The target is catechol 2,3-dioxygenase from Bacillales: MIDLERLNHLTVATRNLDEAKHFYSEVLRFKELARPPFKSKGVWYDLGEQQLHVVENPYSETLRANGINSLEGHFSIWVKSYGKTLQWLEEAGIEYEAEPDSAAGFSQIYILDRDNNVIEFAAQSKN

We start from this antibody Fv: VH: QVQLVQSGAEVKKPGASVKVSCKAFGYNFTRRQIHWVRQAPGQGLEWVGWIRPKSGRTNYAQKFQGRVTMTRDTSISTAYMELSRLRSDDTAVYYCARYNYYYTALDIWGQGTMVTVSS VL: DIQMTQSPSSVSASVGDRVTIACRASESIEIRLNWYQQRPGKAPQLLIYAAYRLHSGVPSRFSGSGSGTDFTLTINSLQPEDFATYYCQQYAKPPWTFGGGTKLEIK

This is the structural model for those sequences.
Amino acid sequence: MIDLERLNHLTVATRNLDEAKHFYSEVLRFKELARPPFKSKGVWYDLGEQQLHVVENPYSETLRANGINSLEGHFSIWVKSYGKTLQWLEEAGIEYEAEPDSAAGFSQIYILDRDNNVIEFAAQSKN
Amino acid sequence: QVQLVQSGAEVKKPGASVKVSCKAFGYNFTRRQIHWVRQAPGQGLEWVGWIRPKSGRTNYAQKFQGRVTMTRDTSISTAYMELSRLRSDDTAVYYCARYNYYYTALDIWGQGTMVTVSS
Amino acid sequence: DIQMTQSPSSVSASVGDRVTIACRASESIEIRLNWYQQRPGKAPQLLIYAAYRLHSGVPSRFSGSGSGTDFTLTINSLQPEDFATYYCQQYAKPPWTFGGGTKLEIK
């Protein structure tokens, strides 16, 4: 049987690495990690126990049409506060969709990156 | 094609109010802040404030607090800026501009509305 | 409020010249600075965002650099369409503030 341990990383594609880096590093303030010198262009981010990998691939089959849609493939990151995250997104002028009372028993906030990758922020508490 | 189209030039007397409109085309109006920036004749650019069209939330430069009101009508994709108790030094071109948070910048500007305040 | 100081206020140059425009913030803004180009009688247009990133469609003869308090816009090999006024603008803290502008005139 496959004997799973834990999630190692997530990968998303971008059409333009420089634009993606501006959004993830400067707008979202995600922490960049050292990346090995692969032939491909990309950037790595610290998500706590896991990593987000962003790869420049303008021909990726995973690139999507516009729109925030929780039924699209996405990833979710725990945040400590739903209310503070919403306030920060509002002040940053970032478009989001929020579900404070999801059937899953936690609060959810969805945003898009520049390439329409769906990002979820999840919180155990509405504070 | 993404664009912002503003209302026409206005001539006002001191003490009056002016309301400038800014209609958005080619994108989802509720998904981007609209900023207002003015430029007195022969002078530089001065930030007035922003409105977030979805919530109606605003942020004004302190200089304009109490005299400026920014509103919107999402049904017609239009933002408004009203400036009251006009004085001669409010004579300027008033621009609306779209904030694009992927660039952290004003990426689309309206054509400007000249407001002249004279006695 | 964060004050933005541009220098020079004007510069005369010829087609083909290299021009550098300075912008200084009254406190650190990291890289949170934009550059706009305004042609006479026209609205401003975004040129550079985040101190050094070229906006879509901006020619590579434009470049931006700097961080903290000191920033520069450089135009290599000036073209006729580059004669305009250039504004820096900080977005680190409201109120968002612009530099006083640098007018680039043909010699």

Every structure and every change in binding here comes from a computational model assessing predicted interfaces; none is measured.

## Trial 1: VH 101

We begin in CDR-H3 with VH p.Tyr101Phe, numbering sequentially along each chain. The tyrosine lies against the target's Phe23 and its loop residues Gly93, Ile94 and Glu95. The variant ranks about level with the start, which remains our reference, the best design so far. Phenylalanine keeps all those contacts, so the hydroxyl probably contributes little.

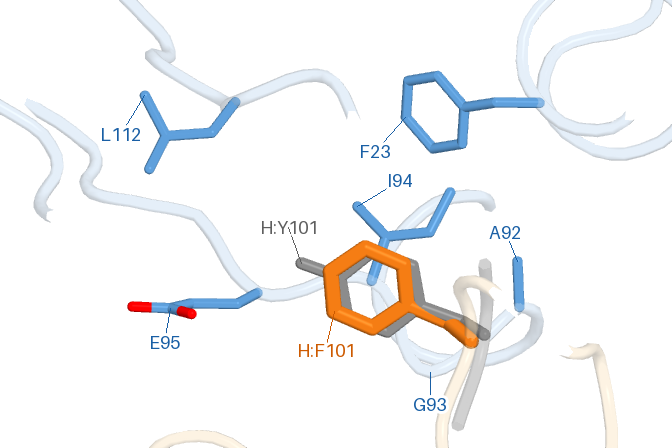
VH p.Tyr101Phe is shown near target Phe23, Gly93, Ile94 and Glu95, with the old side chain gray, the new one orange and target residues blue. Throughout, dashed lines are the polar contacts of just the one model drawn; only those that persist from model to model count as bonds in the text.

## Trial 2: VH 101

Now take the same tyrosine, with the same contacts, and make VH p.Tyr101Pro. This is a far better predicted binder and becomes the reference. Proline packs only against target Gly93 and Ile94, but VH Gln33 and Trp50 now reach target Glu91, and VH Ser55 hydrogen-bonds to target Glu90. Proline restricts the backbone, so it may hold CDR-H3 in a shape that seats the neighboring loops better.

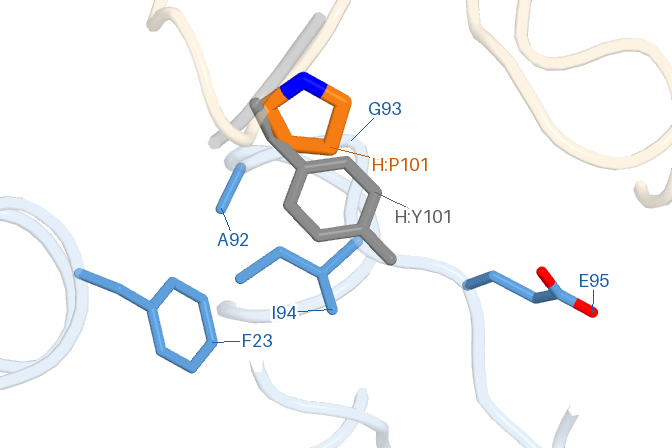
VH p.Tyr101Pro appears beside target Phe23, Gly93, Ile94 and Glu95.

## Trial 3: VH 101 and VL 49

Next we pair VH p.Pro101Asn with VL p.Tyr49Phe. The proline rests on target Gly93 and Ile94, and the framework tyrosine on target His22. The pair ranks far worse, and we keep neither mutation. The model cannot place this binder with confidence, so we have no new contacts to read. Losing proline's rigidity is a plausible cause, but we cannot separate the two effects.

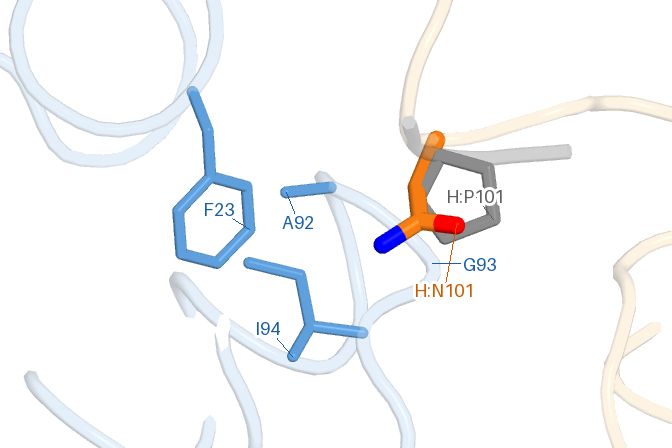
VH p.Pro101Asn is drawn with target Phe23, Gly93 and Ile94.

## Trial 4: VH 103

Further along CDR-H3, VH p.Tyr103Val replaces a tyrosine that lies against target Arg114 and hydrogen-bonds to it. The variant is predicted to bind more tightly and becomes our reference. Yet valine only grazes target His22 and Arg114, so the contacts do not explain the gain. Perhaps a compact, branched side chain suits the loop's shape.

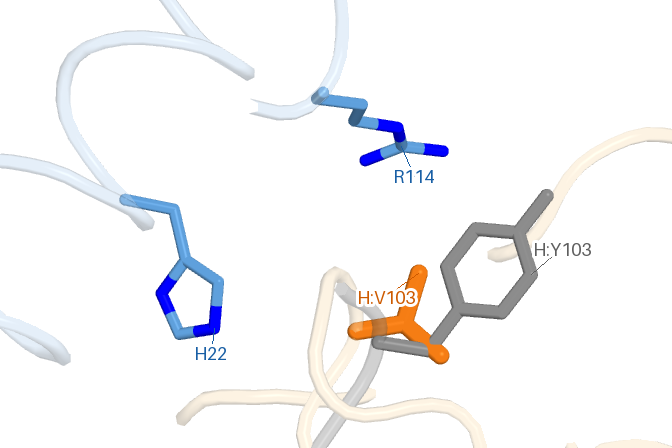
Here is VH p.Tyr103Val with target His22 and Arg114.

## Trial 5: VH 102

Next door, we try VH p.Tyr102Ile. This tyrosine nestles against target Phe23, Leu112, Asp113 and Arg114. It hydrogen-bonds to the Leu112 backbone, while its own backbone bonds to Arg114. We get a poorer predicted binder, and the reference stands. Isoleucine touches target Glu19, Phe23 and Arg114 but makes neither hydrogen bond. Shorter and without a hydroxyl, it seems unable to engage the strand carrying Leu112.

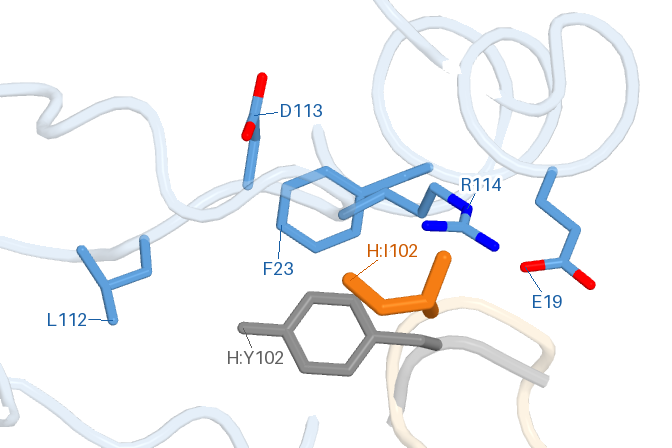
VH p.Tyr102Ile is shown among target Glu19, Phe23, Leu112, Asp113 and Arg114.

## Trial 6: VH 105

VH p.Ala105Gly trims a CDR-H3 alanine that has no lasting contact with the target. The mutation is predicted to be tolerated, with no clear gain, so we keep alanine. Glycine makes no lasting contact either, although VL Arg32 picks up a hydrogen bond to the backbone of target Glu26. The methyl group appears dispensable.

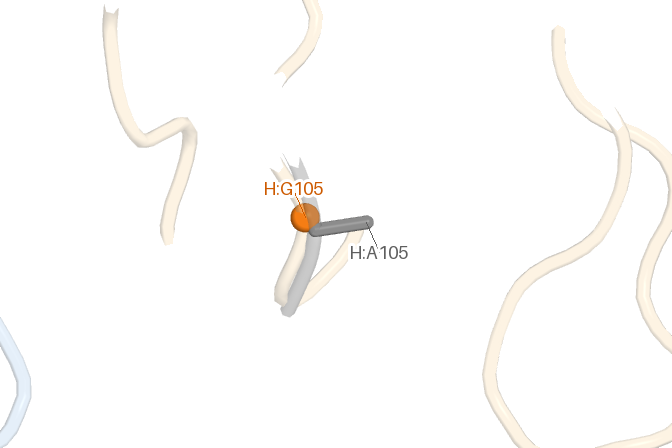
VH p.Ala105Gly appears with no target residue close enough to draw.

## Trial 7: VH 99

Near the start of CDR-H3, VH p.Tyr99Asn replaces a tyrosine that just brushes target Ala92. This ranks far worse, and we set it aside. Asparagine hydrogen-bonds to the Ala92 backbone, but VH Ser55 loses its bond to target Glu90, and VH Tyr102 loses its packing against target Leu112 and its bond to Arg114. The large ring may therefore brace the residues that make the contacts.

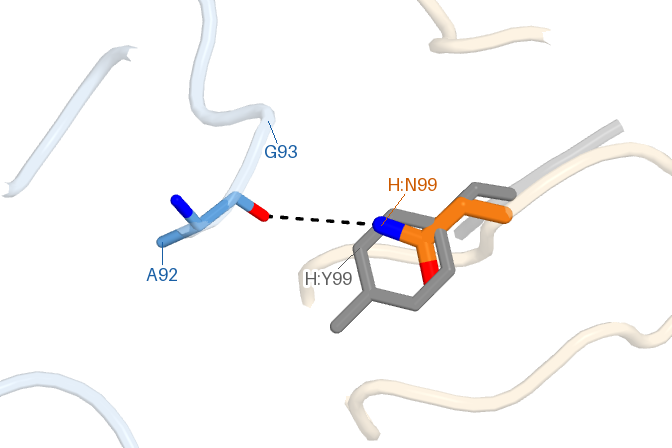
VH p.Tyr99Asn is drawn beside target Ala92 and Gly93.

## Trial 8: VH 55

We move to CDR-H2 for VH p.Ser55Tyr, where serine hydrogen-bonds to Glu90 on a target helix. The variant is predicted to bind more weakly, so serine stays. Tyrosine only skims Glu90, and VH Gln33 and Trp50 lose their contacts with target Glu91. Both side chains offer a hydroxyl, but the bulky ring probably puts it out of position and crowds this patch.

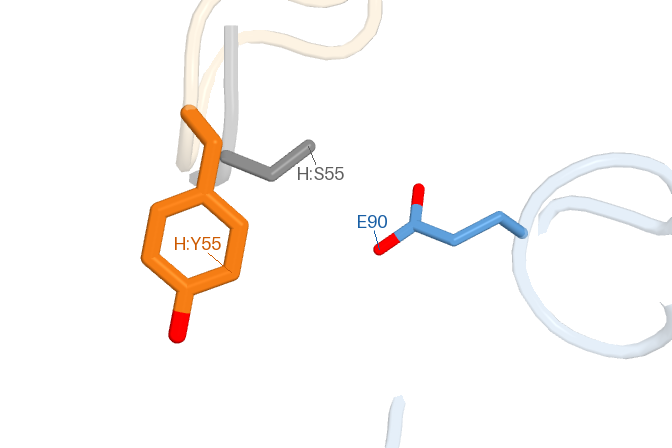
Here is VH p.Ser55Tyr next to target Glu90.

## Trial 9: VH 33

In CDR-H1, VH p.Gln33Leu changes a glutamine that touches target Gly93 and hydrogen-bonds to the backbone of Glu90 and Glu91. The ranking hardly moves, and we keep the reference. Leucine retains the Gly93 contact but cannot make those bonds. VH Arg52 gains a bond to the backbone of target Glu90, which may partly compensate.

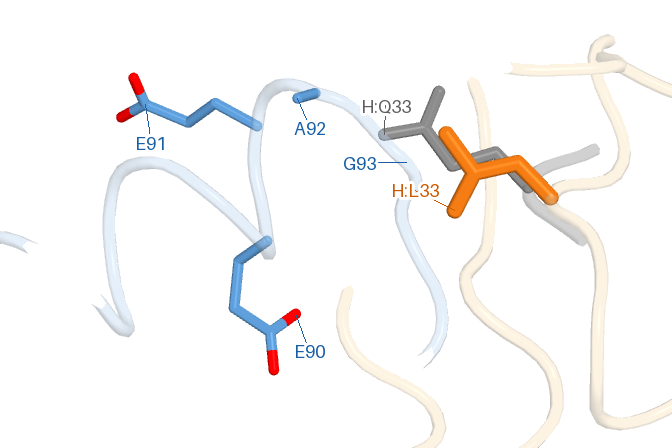
VH p.Gln33Leu appears with target Glu90, Glu91, Ala92 and Gly93.

## Trial 10: VH 102

With VH p.Tyr102Glu, we return to the tyrosine lying against target Phe23, Leu112, Asp113 and Arg114. By the model, this variant is far less likely to bind, and we drop it. Glutamate keeps only the packing and backbone bond with Arg114, forming no salt bridge. A charge probably suits the nonpolar Phe23 and Leu112 poorly, which would fit the smaller penalty for isoleucine.

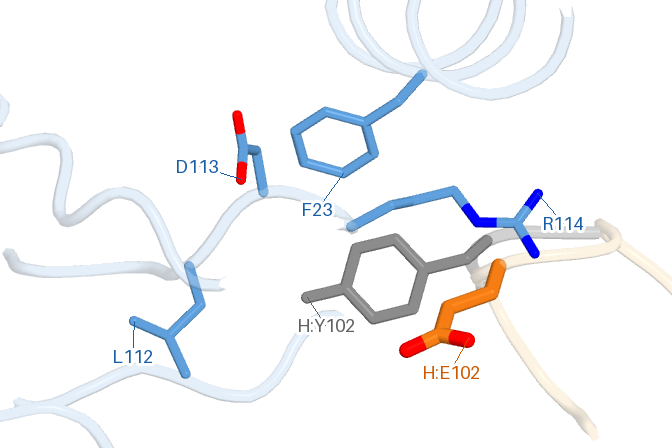
VH p.Tyr102Glu is shown among target Phe23, Leu112, Asp113 and Arg114.

## Trial 11: VH 52

Now consider VH p.Arg52Tyr in CDR-H2. The arginine forms a salt bridge with target Glu90, packs against Glu90 and Tyr96, and hydrogen-bonds to the Ile94 backbone. Predicted binding is about the same, so the reference is unchanged. Tyrosine preserves that packing and hydrogen bond while also resting on target Gly93 and Ile94. The broader contact may offset the lost salt bridge, or that bridge may matter little.

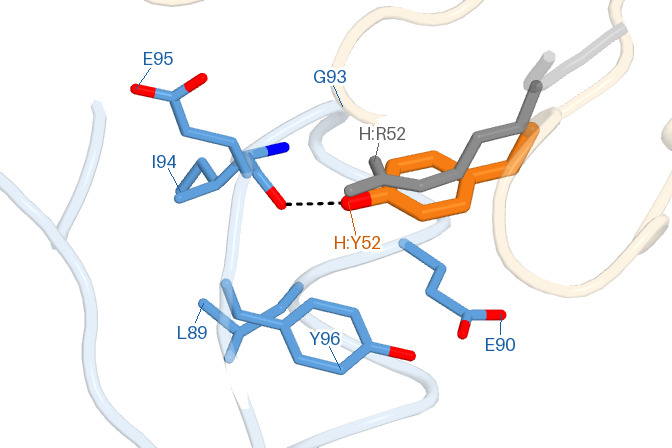
VH p.Arg52Tyr is drawn with target Glu90, Gly93, Ile94 and Tyr96.

## Trial 12: VL 32

Over in CDR-L1, VL p.Arg32Tyr removes a positive charge that sits close to another, target Arg29. The variant ranks about the same, and we do not carry it forward. Tyrosine packs against target Glu26 and Arg29, hydrogen-bonding to Arg29 and the Glu26 backbone. That looks like friendlier chemistry, so the contacts leave the flat result unexplained.

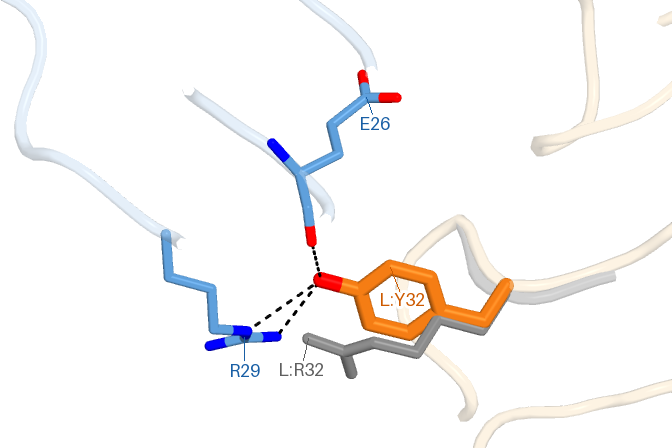
Here is VL p.Arg32Tyr beside target Glu26 and Arg29.

## Trial 13: VL 91

In CDR-L3, VL p.Tyr91Gln replaces a tyrosine in glancing contact with target His22. The result is a poorer predicted binder, so tyrosine stays. Glutamine finds no stable partner on the target, and VH Thr104 stops packing against target His22. The ring may help position CDR-H3 against that helix.

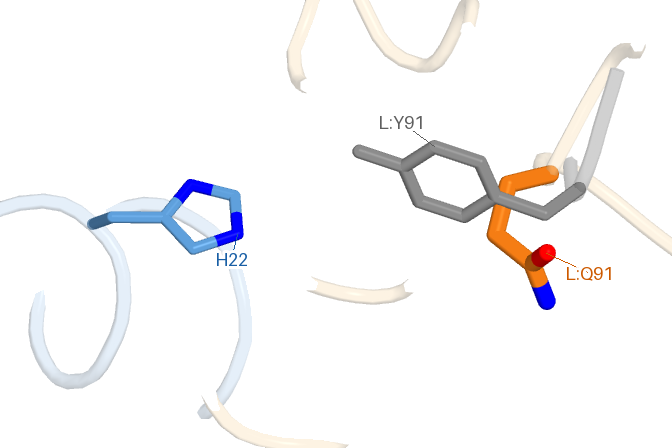
VL p.Tyr91Gln appears near target His22.

## Trial 14: VL 50

VL p.Ala50Gln lengthens a CDR-L2 side chain that scarcely reaches target His22. The mutation is predicted to be very damaging, and we keep the reference. Glutamine packs against His22 and hydrogen-bonds to it, but VL Arg53 loses its packing there, and VL Ile31 comes off target Glu26. The likely problem is space, with the longer side chain displacing its neighbors.

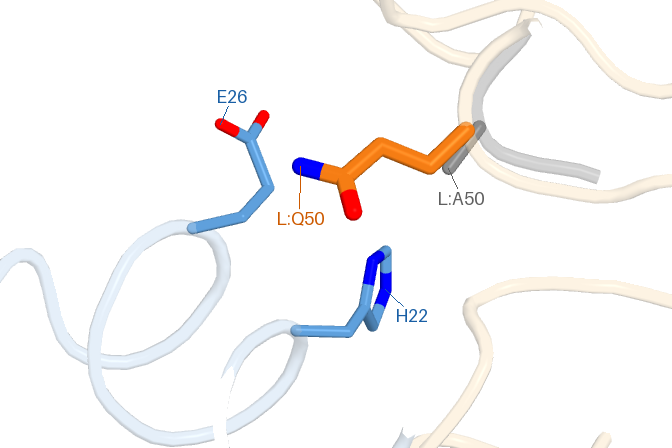
VL p.Ala50Gln is shown with target His22 and Glu26.

## Trial 15: VH 52 and VH 100

Here we combine VH p.Arg52Asn with VH p.Asn100Asp. The arginine contacts target Glu90, Ile94 and Tyr96, while the CDR-H3 asparagine has no persistent target contact. The pair ranks better and becomes the reference.

VH Asn52 hydrogen-bonds to target Glu90, and VH Asp100 still has no regular partner on the target. VH Trp50 gains packing against target Glu90, and VH Lys54 bonds to the backbone of target Tyr96, though VH Gln33 loses its bond to target Glu91. The smaller residue may let CDR-H2 settle closer, or the aspartate may influence CDR-H3. We cannot credit either mutation alone.

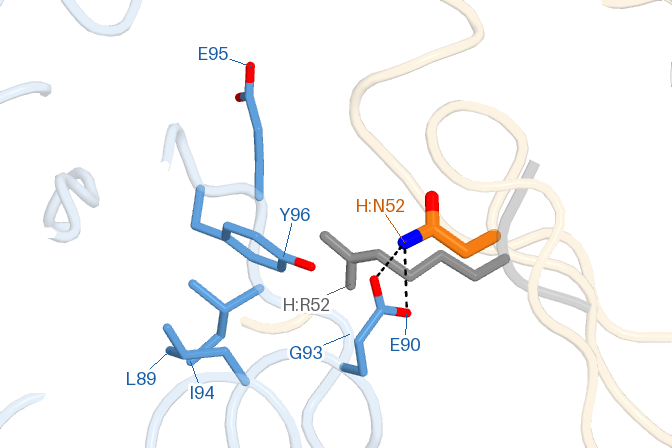
VH p.Arg52Asn is drawn with target Glu90, Gly93, Ile94 and Tyr96.

## What the predictions favor

The best design overall carries VH p.Arg52Asn, p.Asn100Asp, p.Tyr101Pro and p.Tyr103Val, and ranks far better than the start, with a confidently predicted interface. Here is its sequence: VH: QVQLVQSGAEVKKPGASVKVSCKAFGYNFTRRQIHWVRQAPGQGLEWVGWINPKSGRTNYAQKFQGRVTMTRDTSISTAYMELSRLRSDDTAVYYCARYDPYVTALDIWGQGTMVTVSS VL: DIQMTQSPSSVSASVGDRVTIACRASESIEIRLNWYQQRPGKAPQLLIYAAYRLHSGVPSRFSGSGSGTDFTLTINSLQPEDFATYYCQQYAKPPWTFGGGTKLEIK

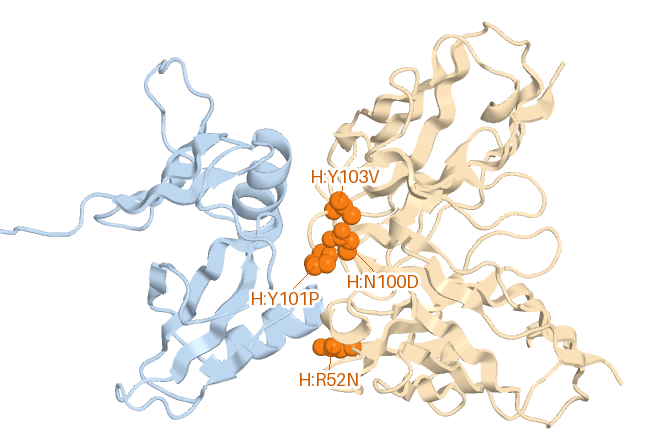
The whole final complex shows the target in pale blue and the binder in pale orange, with side chains that differ from the start as orange spheres.

So what does this target want? In CDR-H3, the predictions favor a rigid proline at VH 101 against target Gly93 and Ile94, a tyrosine at VH 102 spanning target Phe23 and Leu112 through Arg114, and a compact valine at VH 103.

Around target Glu90, they favor small hydrogen-bonding side chains: VH Ser55, and VH Asn52, tried only together with VH Asp100. Positive residues complete this acidic side of the modelled interface, with VH Arg57, Arg31 and Lys54 pairing with target Glu90, Glu95 and Glu97, respectively. At target His22, the predictions favor a small residue at VL 50, which apparently leaves room for VL Arg53 to pack alongside VL Tyr49 and VH Thr104.

They argue against bulk at VH 55 or VL 50, against an aliphatic or especially an acidic residue at VH 102, and against trading the aromatic rings at VH 99 and VL 91 for amides, however little those rings seem to touch the target.